# A minibinder at a helical surface of 2-C-methyl-D-erythritol 2,4-cyclodiphosphate synthase

The starting design was a 72-residue minibinder that laid its first and third helices and its N-terminal loop against a largely helical surface of bacterial 2-C-methyl-D-erythritol 2,4-cyclodiphosphate synthase. All structures and effects on binding described here were computed, not measured.

Target sequence: MAVRARGHRDRRLRAPRAPPGAARVSARSGIGFDSHRLAEGRRLVLGGVEIEGAERGLEGHSDADVLTHAVIDALLGAAGLGDIGQHFPDTDERYRDADSLELLAHARGLVARDGWAVACLDATVVCEGPRLAPHRESMRATLAGPAGVAPPQVNVKFSTGEGMGFVGRGEGIAAIAIATVER

Starting binder: MPGFFDLEVLEDNAESIFVFFGEDPDDEESRELRRRFEELFERAARDGDGMTPEQIREYIRLVKELVKRNER

In silico complex, binder last:
Amino acid sequence: MAVRARGHRDRRLRAPRAPPGAARVSARSGIGFDSHRLAEGRRLVLGGVEIEGAERGLEGHSDADVLTHAVIDALLGAAGLGDIGQHFPDTDERYRDADSLELLAHARGLVARDGWAVACLDATVVCEGPRLAPHRESMRATLAGPAGVAPPQVNVKFSTGEGMGFVGRGEGIAAIAIATVER
Amino acid sequence: MPGFFDLEVLEDNAESIFVFFGEDPDDEESRELRRRFEELFERAARDGDGMTPEQIREYIRLVKELVKRNER
């Protein structure tokens, strides 16, 4: 028997049930891409998670969080709102040293104004080193809230450059993301 | 101007993170983090429109503290 009057009451009484008209859902997807050069003396932040012990981090005006940037790019693309550079230009002082998760929250707000809800996110970080897999669940947790979804709706994958290209040569890290939105 | 987020989504997110990473009720730091989340959500609930941008920043900070603590 639940004695609480508010707060964390059982939400099964509010289980989602699509109204008759809402059963018709329009879905769209967007793709995002970002890359940043590795440099000495920088923190390595990916998906809002600082990778402790990393010898190098990523260059950029913000925290250079290439994973979060790719997710933002994908969300904007899904909503037909352009790309991350149009909304958060490097030349805008409001975003100097910004936390990329705050930019993600902002981008999600823009998407929501058009009536879109984020359904899921899927991303791949292409990184020769350090190993990122131990941080997968933390990245899912940090990305989910700002994107307006639960952690199971965020998937993060890791791949190397296989010794090829700028990633394989250790020059930088890249990220690719897909976002699906619906209304 | 209303907030940008459904409060229930962020409340469920926080609870999910605590459950996933394993909350230790005997650990004072763990209890303090939960209290700070609860205070944040109580303030947002009083506003009735979800979270403001400032509250979203606080949410992000708290989530980062929680995940960092659990990676140690």
């Amino acid at each position: 028997m639940a004695v609480r009057a508010r707060g964390h009451r059982d939400r099964r009484l509010r289980a989602p049930r699509a109204p008759p008209g809402a059963a018709r859902v329009s879905a769209r997807s967007g793709i995002g891409f970002d890359s940043h050069r590795l440099a000495e003396g920088r923190r390595l932040v990916l998906g809002g998670v600082e990778i402790e012990g990393a010898e190098r981090g990523l260059e950029g005006h913000s925290d250079a969080d290439v994973l979060t940037h790719a997710v933002i790019d994908a969300l904007l693309g899904a909503a037909g709102l352009g790309d991350i550079g149009q909304h958060f230009p490097d030349t805008d002082e409001r975003y100097r040293d910004a936390d990329s998760l705050e930019l993600l929250a902002h981008a999600r707000g823009l998407v929501a104004r058009d009536g879109w809800a984020v359904a899921c996110l899927d991303a791949t970080v292409v990184c020769e080193g350090p190993r990122l897999a131990p941080h997968r669940e933390s990245m899912r947790a940090t990305l989910a809230g700002p994107a307006g979804v639960a952690p199971p709706q965020v998937n993060v994958k890791f791949s190397t450059g296989e010794g090829m290209g700028f990633v394989g040569r250790g020059e930088g890290i890249a990220a690719i993301a897909i976002a699906t939105v619906e209304r | 101007m209303p907030g940008f987020f459904d409060l229930e989504v962020l409340e469920d997110n926080a609870e999910s993170i605590f459950v996933f990473f394993g909350e230790d009720p005997d650990d004072e730091e763990s209890r303090e983090l939960r209290r700070r989340f609860e205070e944040l959500f109580e303030r947002a609930a009083r506003d009735g429109d979800g979270m403001t941008p400032e509250q979203i920043r606080e949410y992000i900070r708290l989530v980062k503290e929680l995940v960092k603590r659990n990676e140690r």

Binder helix 1 ran along the target from Glu137 to Val149, while helix 3 reached across Leu101, Glu102, Ser138 and Thr142. Each mutant was made from, and compared with, the best design so far, called the baseline. Mutated residues always belong to the binder, and their contact partners to the target.

## Along helix 3

The mutation E71R replaced a glutamate that hydrogen-bonded to target His135 and Ser138. When it was introduced, predicted binding was weakened. Arg71 bonded instead to the backbone of target Glu50, and binder Phe21 and Val67 lost packing contacts. A long, positive side chain may have suited this site poorly.

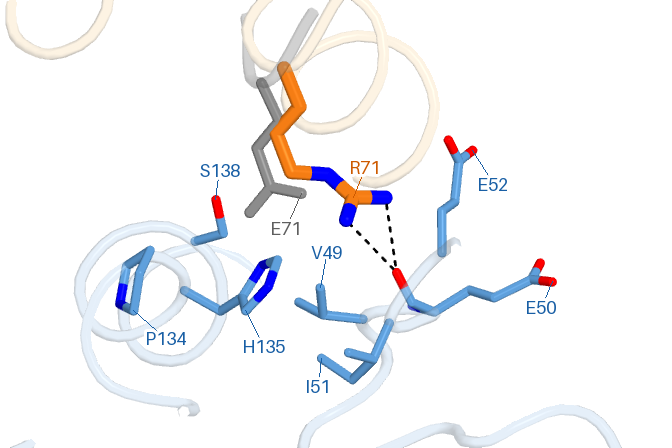
E71R near target Glu50, His135 and Ser138, with the old side chain gray, the new one orange and target residues blue. Dashes in these pictures mark polar contacts in a single prediction; the text counts only contacts that most of the models share.

V67I enlarged a valine that rested against target Ser138 and Thr142. As modeled, it appeared to impair binding severely, and the starting design remained the baseline. The binder could not be placed reliably, so crowding by the extra carbon was only a possible explanation.

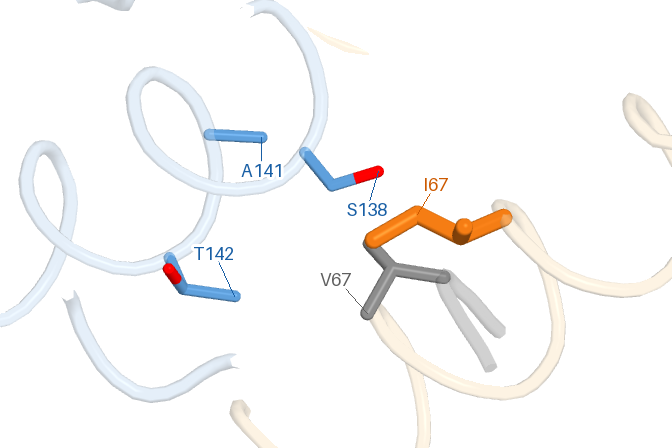
V67I beside target Ser138, Ala141 and Thr142.

R57S shortened an arginine that lay against target Glu102 and formed a salt bridge with it. The complex was predicted to form more readily, and this mutant became the baseline. Ser57 still touched Glu102, now with a hydrogen bond, which suggested that the charge pair was dispensable.

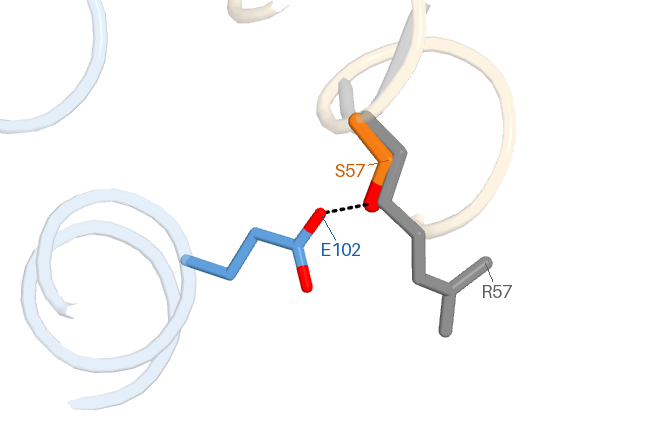
R57S beside target Glu102.

## The two contacting helices

V9I, F20Y, K68R and E71A came together. Val9 had grazed target Gly148 and Val149, Phe20 had leaned on Glu137, Lys68 had paired with Glu52, and Glu71 had bonded to His135 and Ser138. When these mutations were introduced, predicted binding was greatly weakened. In a shifted pose, Ile9 met target Val149 and Tyr20 kept Glu137, but Arg68 lost the salt bridge and Ala71 made no lasting contact. The combined polar losses may have contributed.

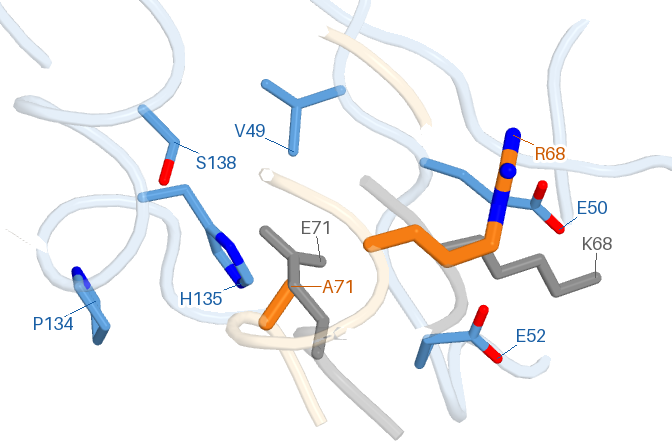
E71A and K68R near target Glu52, His135 and Ser138.

L10Y, N13S and F41L altered a leucine touching target Gly145, an asparagine bonded to the Val149 backbone, and a helix 2 phenylalanine with no stable target contact. The modeled combination appeared to enhance binding and became the baseline. The binder shifted, with Tyr10 covering target Pro146 and Gly148 and bonding to the Pro146 backbone, while Ser13 bonded to the backbones of Ala144 and Val149. Binder Phe4 gained contacts with target His106 and Leu110, although Phe5 and Ile17 lost some packing. The two hydroxyls probably suited this stretch of exposed backbone, but neither was tested alone.

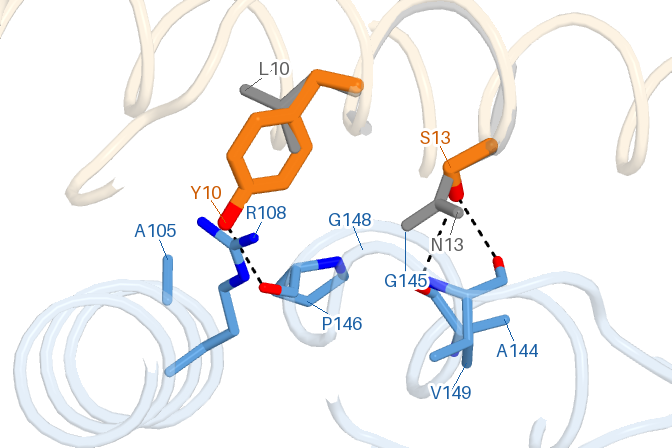
N13S and L10Y near target Ala144, Pro146, Gly148 and Val149, with the old binder laid onto the new pose.

The next mutant combined D49E, I56M, S57R and K64R. Binder Asp49 had no regular partner, Ile56 touched target Ala105, Ser57 bonded to Glu102, and Lys64 paired with Asp99 while lying on Leu101. The complex was expected to form more readily, and all four mutations were carried forward. Arg64 kept the lysine's contacts and added a hydrogen bond to the backbone of target Gly48, a plausible benefit of its branched guanidinium group. Met56 stayed on Ala105, Glu49 remained unengaged, and Arg57 restored the original salt bridge. Whether that reversal helped or was simply outweighed could not be determined.

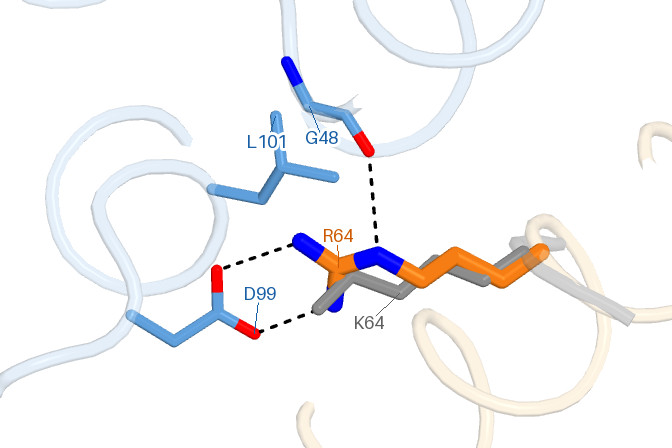
K64R among target Gly48, Asp99 and Leu101.

## The N-terminal loop, helix 1 and helix 3

F4N, F20Y and Y59H changed three aromatic residues. Phe4 had covered target His106, Gly109 and Leu110 and made a backbone hydrogen bond to Arg108. Phe20 had sat among Glu137, Arg140, Ala141 and Pro151, and Tyr59 on Gly145. When the mutations entered the baseline, predicted binding was weakened. Asn4 disengaged and His59 only brushed Gly145, while Tyr20 bonded to Glu137 and Arg140 and touched Pro151 and Pro152. The new hydrogen bonds apparently did not repay the lost aromatic packing.

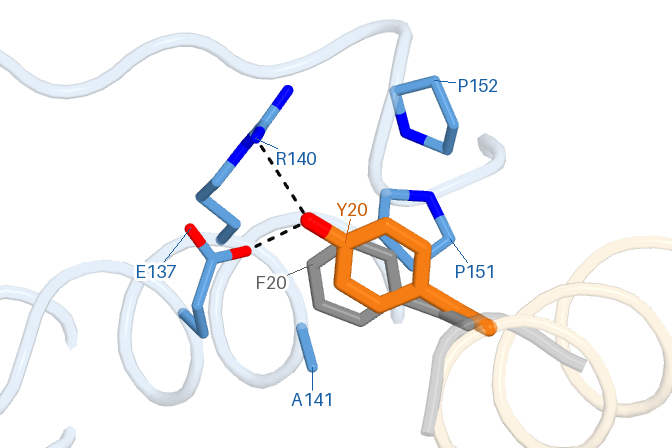
F20Y near target Glu137, Arg140, Pro151 and Pro152.

Y10Q, S13M and V67A replaced the two hydroxyl-bearing residues bonded to the target backbone and the valine lying on Ser138, Ala141 and Thr142. In the model, they appeared to impair binding severely. The pose moved, Gln10 and Met13 held no stable contacts, and Ala67 retained only Ser138. Binder Phe4 also lost contacts, suggesting that the loop had loosened along with helix 1.

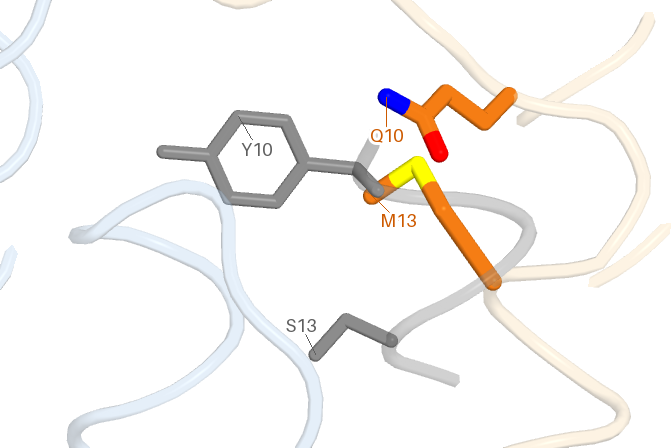
Y10Q and S13M, with the old binder laid onto the new pose and no target residue near enough to draw.

I17F, F20Y and E71Y altered the isoleucine on target Pro151, the phenylalanine between Glu137 and Pro151, and the glutamate bonded to Ser138. With these mutations, the complex was predicted to form less readily. Phe17 spread over Ala141, Ala144, Gly145 and Pro151, Tyr20 bonded to Glu137, and Tyr71 lay against Glu137 and Ser138. However, binder Phe4 and Ser13 lost their bonds to Arg108 and Ala144, respectively. The larger side chains may have gained local contact at the expense of the overall fit.

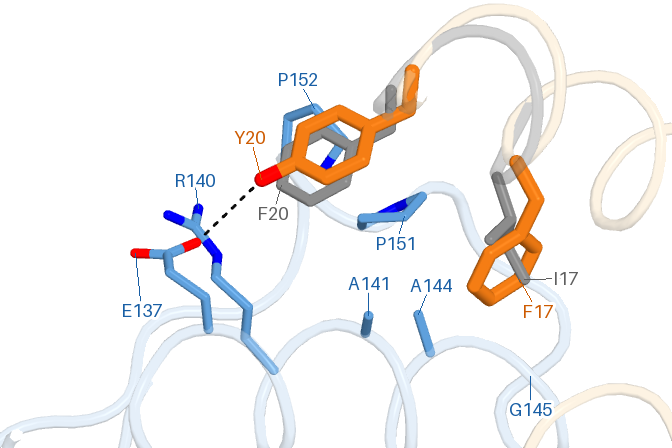
F20Y and I17F near target Glu137, Ala141, Gly145 and Pro151, with the old binder laid onto the new pose.

E71M alone replaced the glutamate that touched and hydrogen-bonded to target Ser138. When it was introduced, predicted binding was left essentially unchanged, and the baseline was kept. Met71 merely skimmed target Val49, His135 and Ser138. The hydrogen bond therefore seemed to contribute little here, and the earlier E71R penalty may have reflected arginine itself.

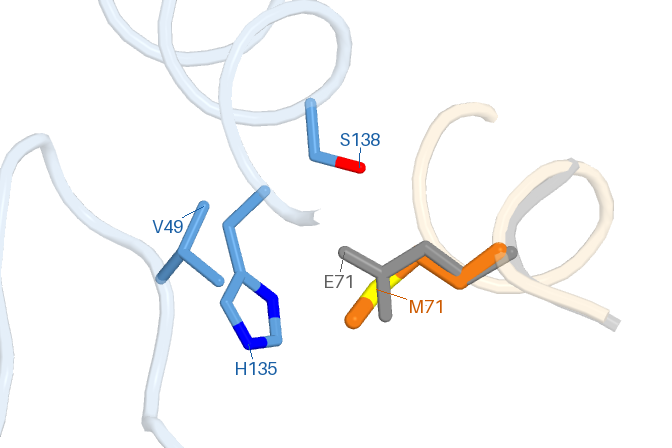
E71M near target Val49, His135 and Ser138, with the old binder laid onto the new pose.

F4M, Y10A, S13I and R57I replaced the rings on target His106 and Pro146, the serine bonded to Ala144 and Val149, and the arginine paired with Glu102. This set appeared to impair modeled binding greatly. In the altered pose, Met4 scarcely reached Arg108 and Ala10 had no regular partner. Ile13 touched Gly148 and Val149, and Ile57 touched Glu102, but neither side chain could hydrogen-bond. The likely cost was losing aromatic surface and polar anchors together.

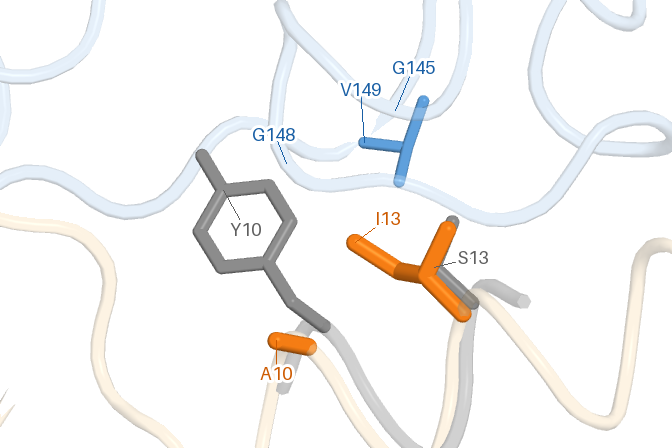
S13I and Y10A near target Gly145, Gly148 and Val149, with the old binder laid onto the new pose.

## Around target Ala105 and Ala141

F5Y, I17L and N70H changed a ring lying on target Ala105 and His106, the isoleucine on Pro151, and an asparagine without a stable contact. The complex was expected to form about as readily as before, so the baseline stood. Tyr5 kept the same partners, Leu17 added Ala141, and His70 stayed unengaged. Binder Ser13 lost its bond to Ala144 and Glu71 left Ser138, but preserved packing may have made these losses tolerable.

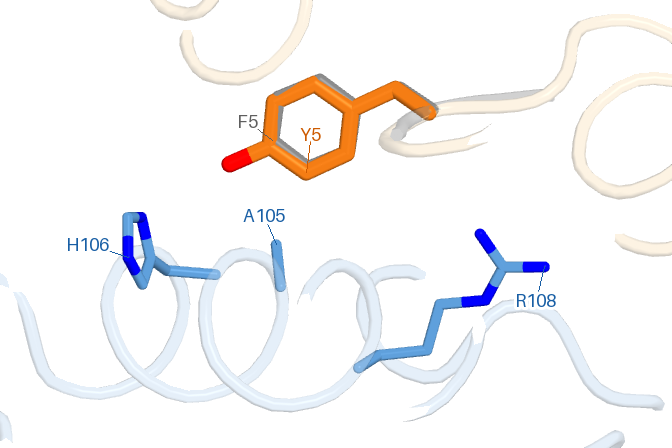
F5Y beside target Ala105, His106 and Arg108.

V9A, I17Y, F20Y and N70I altered the valine on target Gly148, both residues touching Pro151, and the unengaged Asn70. When they were introduced, computed binding was weakened. Tyr17 bonded to the backbones of Ala141 and Gly145, but Tyr20 touched only Pro152, and Ala9 and Ile70 made glancing contacts. Binder Phe4 and Ser13 again lost hydrogen bonds. As before, a ring at position 17 together with Tyr20 may have unsettled helix 1.

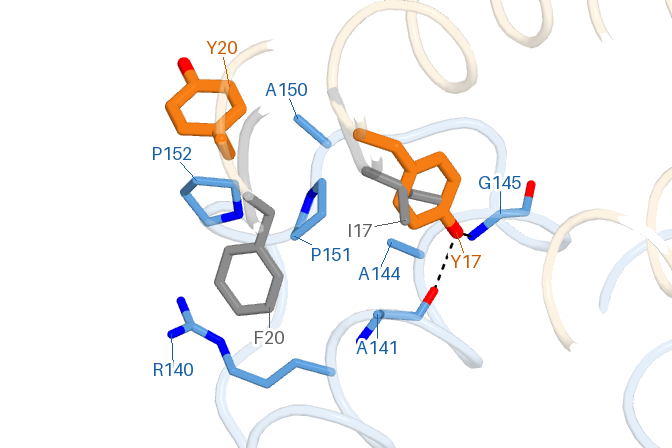
F20Y and I17Y near target Ala141, Gly145, Pro151 and Pro152.

F5A, Y10W, F21V and E71L replaced residues contacting target Ala105, Pro146, Ala141 and Ser138, respectively. The resulting complex was predicted to form far less readily. Ala5 and Val21 fell out of contact, and Leu71 leaned on Glu137. Trp10 covered Ala105, Gly145 and Pro146 without the tyrosine's hydrogen bond, while binder Phe4 lost much of its hold. The larger ring probably could not offset these scattered losses.

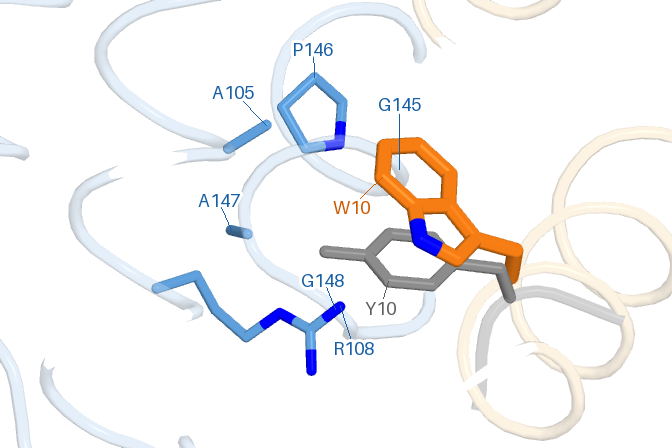
Y10W near target Ala105, Gly145 and Pro146.

F5Y, Y10H and F21L revisited the ring on target Ala105 and His106, the tyrosine bonded to Pro146, and the ring on Ala141. As modeled, they appeared to impair binding. Tyr5 kept its partners and Leu21 touched Glu137 and Ala141, but the pose shifted, His10 disengaged and binder Phe4 lost contacts. Because F5Y had been tolerated in another combination, the loss of Tyr10 was a likelier cause, though it was not isolated.

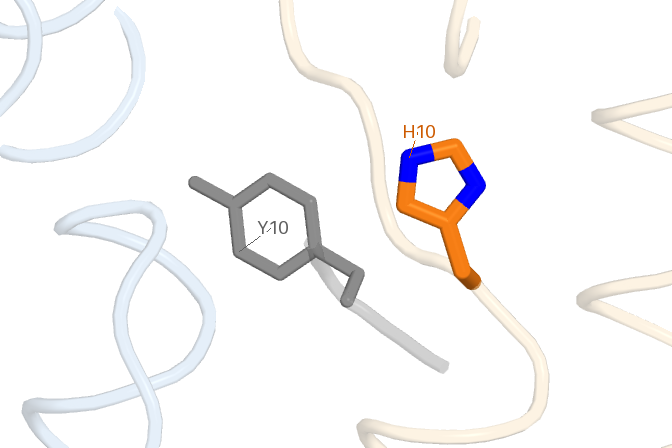
Y10H, with the old binder laid onto the new pose and no target residue near enough to draw.

## The whole interface

The best design carried L10Y, N13S, F41L, D49E, I56M and K64R, with position 57 returned to arginine. Its interface was modeled with confidence, and its predicted binding was far better than that of the starting design.

Final binder: MPGFFDLEVYEDSAESIFVFFGEDPDDEESRELRRRFEELLERAARDGEGMTPEQMREYIRLVRELVKRNER

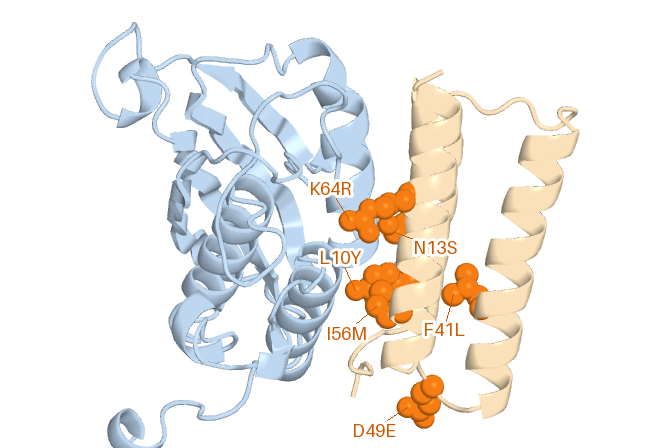
The final complex, with the target pale blue, the binder pale orange and side chains that differ from the start as orange spheres.

The predictions favored a binder that hydrogen-bonded to the target's exposed backbone: Tyr10 to Pro146, a small Ser13 to Ala144 and Val149, and Arg64 to Gly48 alongside its salt bridge with Asp99. They also favored nonpolar support from binder Phe4 near target Gly109, a ring at position 5 on Ala105 and His106, an aliphatic residue at 17 and Phe20 near Pro151, and a compact Val67 against Ser138 and Thr142. Most of these preferences were inferred from grouped mutations.

Binder position 57 accepted serine or arginine opposite target Glu102, and position 71 accepted glutamate or methionine. The clearest things to avoid were isoleucine at 67 and arginine at 71, each tested alone. The predictions also disfavored every combination that removed Phe4 or Tyr10, enlarged Ser13, or placed tyrosine at 20, even when new contacts appeared.